# Minibinder variants against a head decoration protein

A loop glutamate, charged among largely hydrophobic neighbours, stands out in this site on a bacterial head decoration protein.

Target sequence: MSKRLDENLGSVGYDGLIVANEPVADVFTVTIRKEATAAATYKRGTVLALSAGTAGDGKLVILGSTATTNETLTANCILAEDVEVGTTADVTVLAYRTGHFARNKLAVASGYTLKATDEEELRKAGILLSDAIEY

Starting binder: SNYPLYGLEFMSADELEDMLMRIEDDMKRVMAQIKEGKKAGASGEVNFALKLRRIQLMIEISQYHQQYMETLAEIRRRQ

The predicted pose of the binder on its target:
Amino acid sequence: MSKRLDENLGSVGYDGLIVANEPVADVFTVTIRKEATAAATYKRGTVLALSAGTAGDGKLVILGSTATTNETLTANCILAEDVEVGTTADVTVLAYRTGHFARNKLAVASGYTLKATDEEELRKAGILLSDAIEY
Amino acid sequence: SNYPLYGLEFMSADELEDMLMRIEDDMKRVMAQIKEGKKAGASGEVNFALKLRRIQLMIEISQYHQQYMETLAEIRRRQ
């Protein structure tokens, strides 16, 4: 790869998140639950978990967030662009519902480590993870 | 789209590099349009359309880049 091409990729925010043609990366709109106490920036590549159960609200939170009683949080999709999540309103965002992503480019909640069961839930949704390819 | 995501394996390294440069130029234009729309208070509908276009360009640049690296690796193996 030419040095000029490599520098230009960085200038447009190429990050190596998508690593293969299949599954095809496809986007949909989801609602992220507002923060409780302080605004935060969620980065592109954040794994979002779907809130379900009798206490669930059908909204997305960062995977590894603490569930309330009778709430389940299940790995669901990958945030497609950086977004600011404040404390006053939920945020409608674009996320990948399918695709093939670099495991090392994903983000989860502080103190959480992506589990095999999380990867299986993503696979069921049409999302595969791979380690970075060396060339 | 101007950047088909099939048949990439038949493109030369030079052709793939050229397409990557074109996608980068489109990305720069979309990023500038988003920045200008933010300053001018553009509608949510317009801003959303620009974000979708940027996301599609990110998919395209990723796939062209993946093929470019594979093609360069193949060229090196033949030498």

All structures and binding outcomes here are computed, not measured.

The 79-residue binder meets the target with two helices. Helix 1 lies along the target's N-terminal stretch, including Leu5, Leu9 and Val12. Helix 2 runs from target Leu94 and that glutamate, Glu81, past Ile18 and Tyr14 to Met1 and Tyr135. Each step mutates the running best, initially the starting design, and is compared with it.

## Step 1: Lys51Val

Lys51Val, in helix 2, is predicted to bind more weakly. The lysine only grazes target Glu81 and Leu94, whereas valine rests against both, but the binder shifts and helix 1 loses contacts with target Leu5 and Asn8. Removing a positive charge beside Glu81 may cost more than the packing returns.

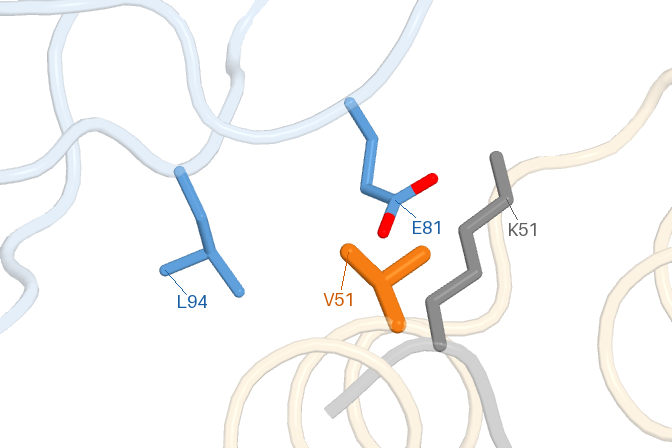
Lys51Val beside target Glu81 and Leu94, with the old side chain gray, the new one orange and target residues blue. Throughout, dashed lines are the polar contacts of just the one model drawn; the text counts only contacts that most of the models share.

## Step 2: Ile55Phe

Predicted binding is far weaker with Ile55Phe. This helix 2 isoleucine sits among target Ala80, Glu81, Leu94 and Tyr96. The variant cannot be placed reliably, so there are no new contacts to compare; the ring is plausibly too bulky.

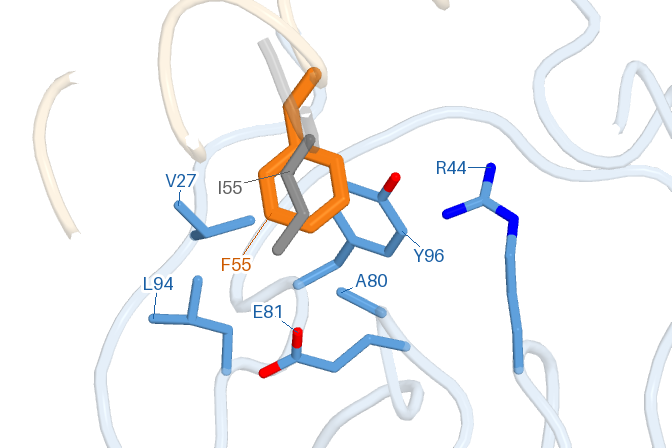
Ile55Phe with target Val27, Ala80, Glu81, Leu94 and Tyr96.

## Step 3: Glu70Val

Glu70Val, late in helix 2, is expected to bind more weakly. Either side chain touches target Tyr135, but the binder moves and helix 1 loses hydrogen bonds to target Ser2 and the Leu9 backbone. The local contact does not explain this movement.

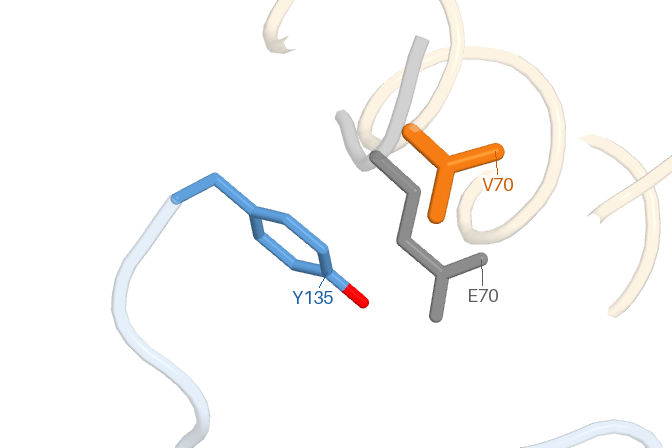
Glu70Val beside target Tyr135.

## Step 4: His65Leu

His65Leu leaves predicted binding about the same. The histidine, in helix 2, contacts target Met1, Leu9 and Tyr14 and hydrogen-bonds to the tyrosine. Leucine retains only the packing with Leu9 and Tyr14, suggesting that the hydrogen bond is dispensable.

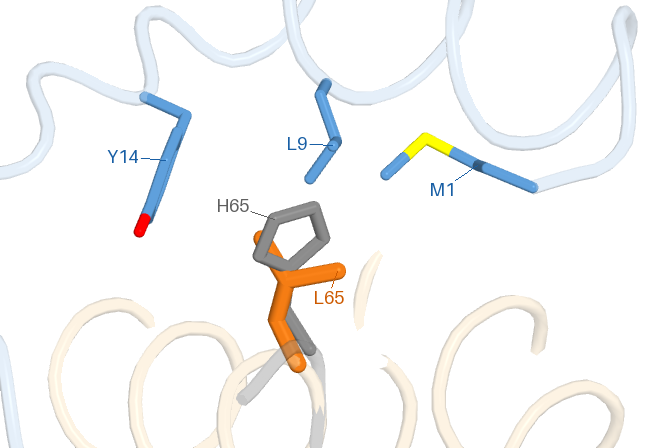
His65Leu among target Met1, Leu9 and Tyr14.

## Step 5: His65Phe

With His65Phe, modelled binding is again essentially unchanged. Phenylalanine reaches target Met1, Leu9 and Tyr14 without a hydrogen bond, so covering this surface seems sufficient. The starting design remains the running best.

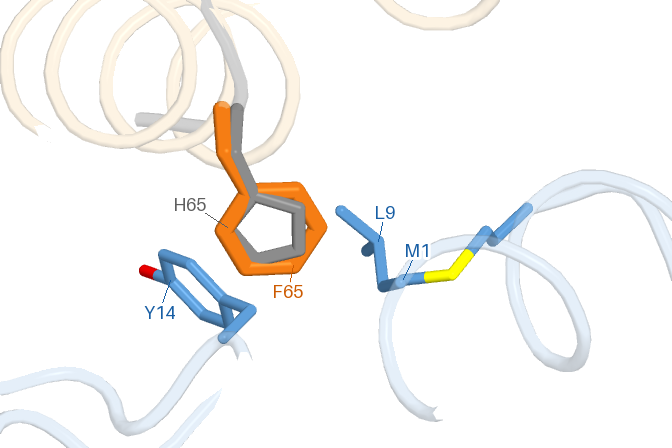
His65Phe among target Met1, Leu9 and Tyr14.

## Step 6: Lys51Arg

Lys51Arg is predicted to bind more tightly and becomes the running best. Arginine forms a salt bridge with target Glu81, which lysine hardly reaches. Its longer side chain and broad guanidinium group probably present the charge better. Elsewhere, binder Ile55 gains contact with target Val27, and binder Gln66 hydrogen-bonds to the target's Ile18 backbone.

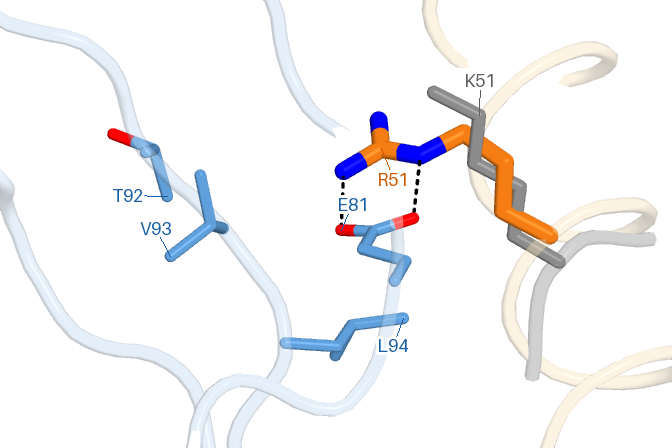
Lys51Arg with target Glu81, Thr92, Val93 and Leu94.

## Step 7: Gln66Asn

Adding Gln66Asn gives far tighter predicted binding, and it is carried forward with Arg51. In helix 2, the glutamine hydrogen-bonds to the target backbone at Ile18 and Ala20 and leans on Val19 and Ala20. Asparagine keeps the Ile18 bond and makes one to target Asn21, which also bonds to the backbone of binder Gln63. The shorter amide appears to fit this loop more closely.

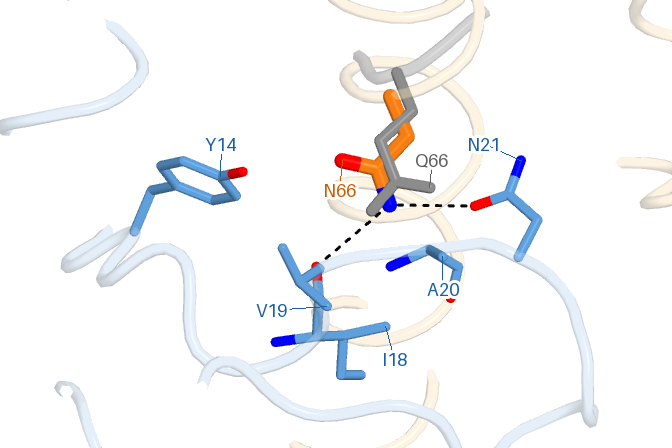
Gln66Asn with target Tyr14, Ile18, Val19, Ala20 and Asn21.

## Step 8: Gln63Gly

The Gln63Gly variant is predicted to bind more weakly. Glycine preserves the backbone hydrogen bond to target Asn21 but loses the side-chain packing there, and helix 1 contacts rearrange. Glycine's flexibility may also unsettle helix 2.

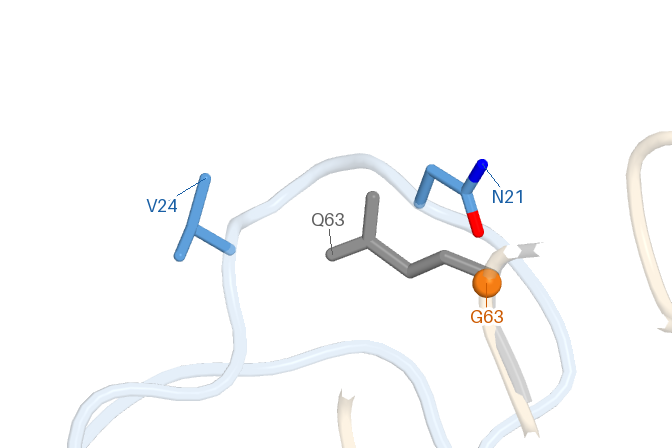
Gln63Gly near target Asn21 and Val24.

## Step 9: Gln63Ile

Gln63Ile also weakens computed binding. Isoleucine touches target Ala20 and Asn21, but the backbone hydrogen bond disappears. Taken with glycine, this suggests that glutamine suits the position by allowing both the bond and the packing.

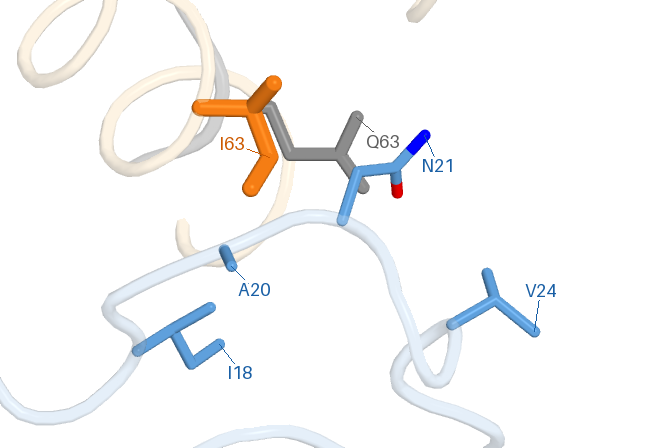
Gln63Ile near target Ile18, Ala20, Asn21 and Val24.

## Step 10: Ser62Asp

Ser62Asp, midway along helix 2, is predicted to bind far more weakly. Serine rests on target Ile18. Aspartate adds target Tyr14, but binder Ile55 loses its hold on target Glu81 and Leu94. A poorly compensated negative charge against hydrophobic side chains is a likely cause.

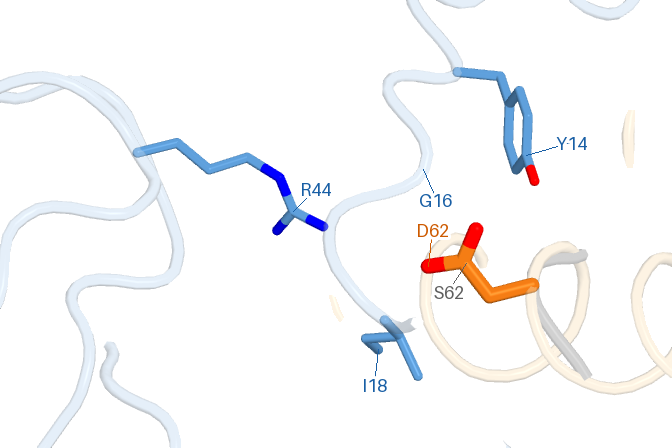
Ser62Asp with target Tyr14, Gly16, Ile18 and Arg44.

## Step 11: Ser62His

Ser62His makes no clear difference to predicted binding, so serine stays. Histidine extends the contact from target Ile18 to Tyr14 and Gly16, and hydrogen-bonds to Asp15 and the backbones of Gly16 and Leu17. There is apparently room for a larger residue, though the cost of burying polar groups may offset the new bonds.

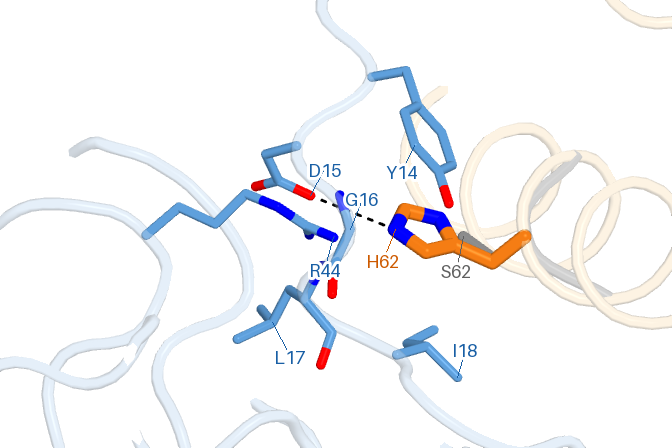
Ser62His with target Tyr14, Asp15, Gly16, Leu17 and Ile18.

## Step 12: Glu24Tyr

In helix 1, Glu24Tyr is expected to bind about as tightly as the running best and is not kept. Tyrosine retains glutamate's contacts with target Asn8, Leu9 and Val12 and adds Leu5, while binder His65 loses its hydrogen bond to target Tyr14. The position seems to accept quite different chemistries.

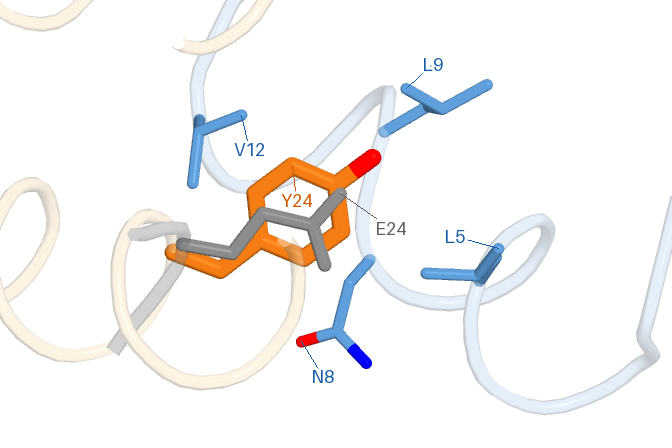
Glu24Tyr against target Leu5, Asn8, Leu9 and Val12.

## Step 13: Ile55Val

Modelled binding holds roughly level with Ile55Val, and isoleucine stays. Valine keeps target Val27, Ala80, Leu94 and Tyr96 but lets go of Glu81, which gains a salt bridge to binder Arg54. This patch appears to tolerate a smaller branched side chain much better than an aromatic ring.

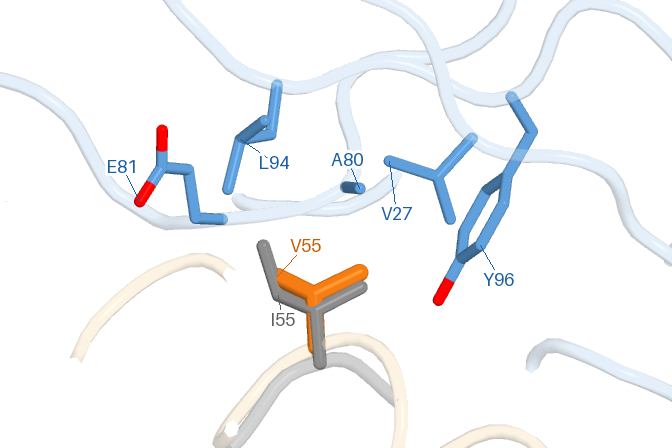
Ile55Val among target Val27, Ala80, Glu81, Leu94 and Tyr96.

## Step 14: Tyr68Val

Tyr68Val is predicted to bind far more weakly. The helix 2 tyrosine lies against target Met1 and Leu5, whereas valine makes no lasting contact. The binder shifts, and helix 1 trades contacts at target Leu5, Asn8 and Leu9 for others at Lys3 and Arg4. The ring's reach probably helps hold the target's N-terminal segment in register.

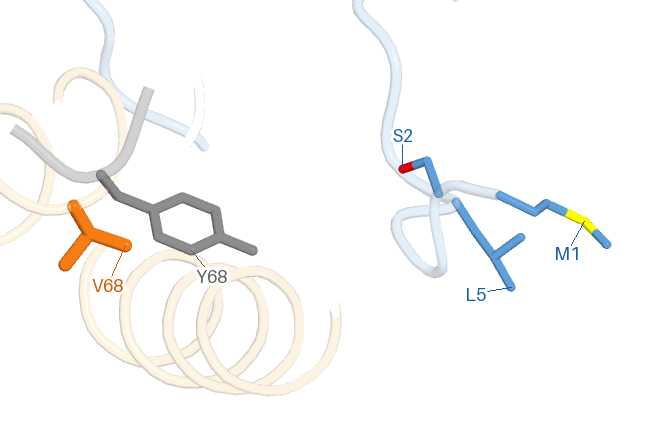
Tyr68Val near target Met1, Ser2 and Leu5.

## Step 15: Met21Ser

Weaker binding is predicted for Met21Ser. Methionine reaches from helix 1 to target Arg4, but serine finds no consistent partner. Contacts with target Leu5 and Leu9 pass from binder Leu20 and Glu24 to binder Met27, suggesting that the long side chain helps seat this helix.

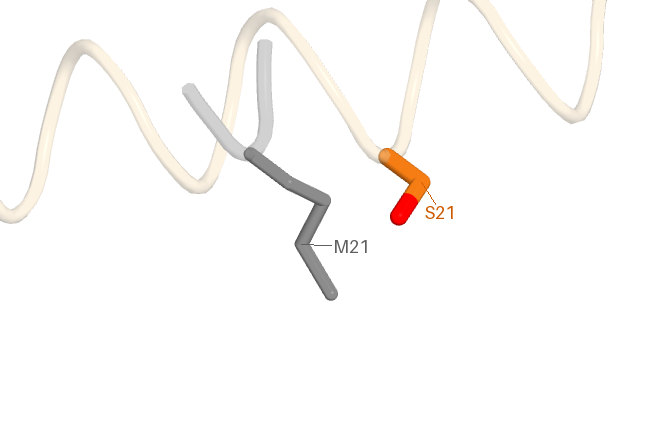
Met21Ser, with the old binder laid onto the new pose and no target residue close enough to draw.

## Step 16: Arg51Ile

With Arg51Ile, the design is predicted to bind far more weakly. Isoleucine touches target Glu81 but cannot form the salt bridge, and binder Ile55 loses target Val27. Binder Arg54 pairs with Glu81 instead, without making up the loss. As with valine, nonpolar contact seems a poor substitute for positive charge at position 51.

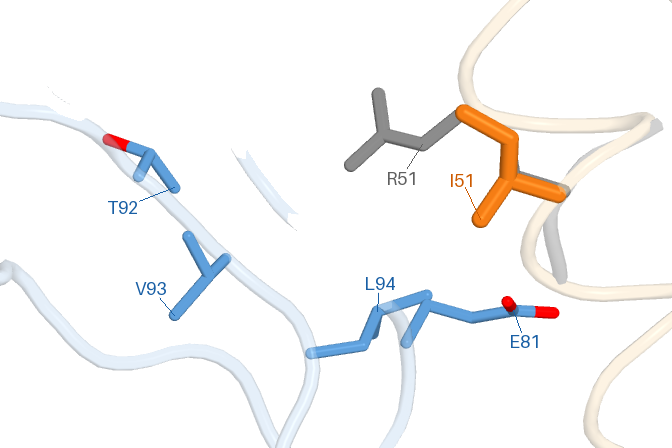
Arg51Ile with target Glu81, Thr92, Val93 and Leu94.

## Lys51Arg/Gln66Asn

The overall best design is Lys51Arg/Gln66Asn. It is predicted to bind far more tightly than the start, and its interface is modelled with confidence.

Final binder: SNYPLYGLEFMSADELEDMLMRIEDDMKRVMAQIKEGKKAGASGEVNFALRLRRIQLMIEISQYHNQYMETLAEIRRRQ

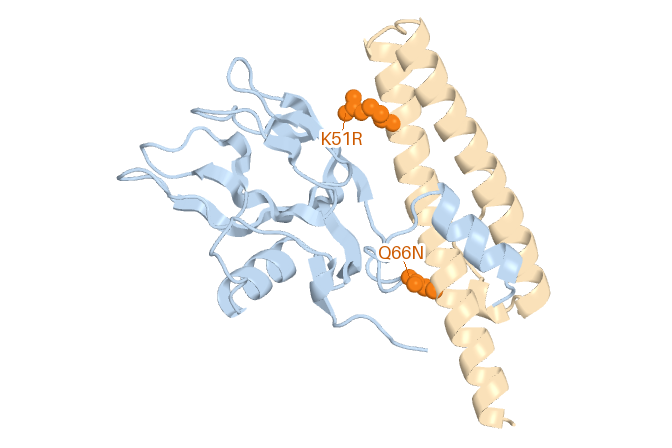
The whole final complex, with the target pale blue, the binder pale orange and the Lys51Arg/Gln66Asn side chains as orange spheres.

## What this target wants from a binder

The predictions favor precisely placed polar groups on binder helix 2: arginine at 51 to pair with target Glu81, asparagine at 66 to bond with the target's Ile18 backbone and Asn21, and glutamine at 63 against that same Asn21. Around these, they favor isoleucine or valine at binder position 55, tyrosine at 68 over target Met1 and Leu5, and methionine at 21 beside target Arg4.

Other binder positions are more permissive: 65 accepts histidine, leucine or phenylalanine, 62 serine or histidine, and 24 glutamate or tyrosine. The predictions disfavor branched nonpolar residues at 51, phenylalanine at 55, aspartate at 62, glycine or isoleucine at 63, valine at 70, and short side chains at 21 or 68. Extra contacts alone do not ensure tighter predicted binding.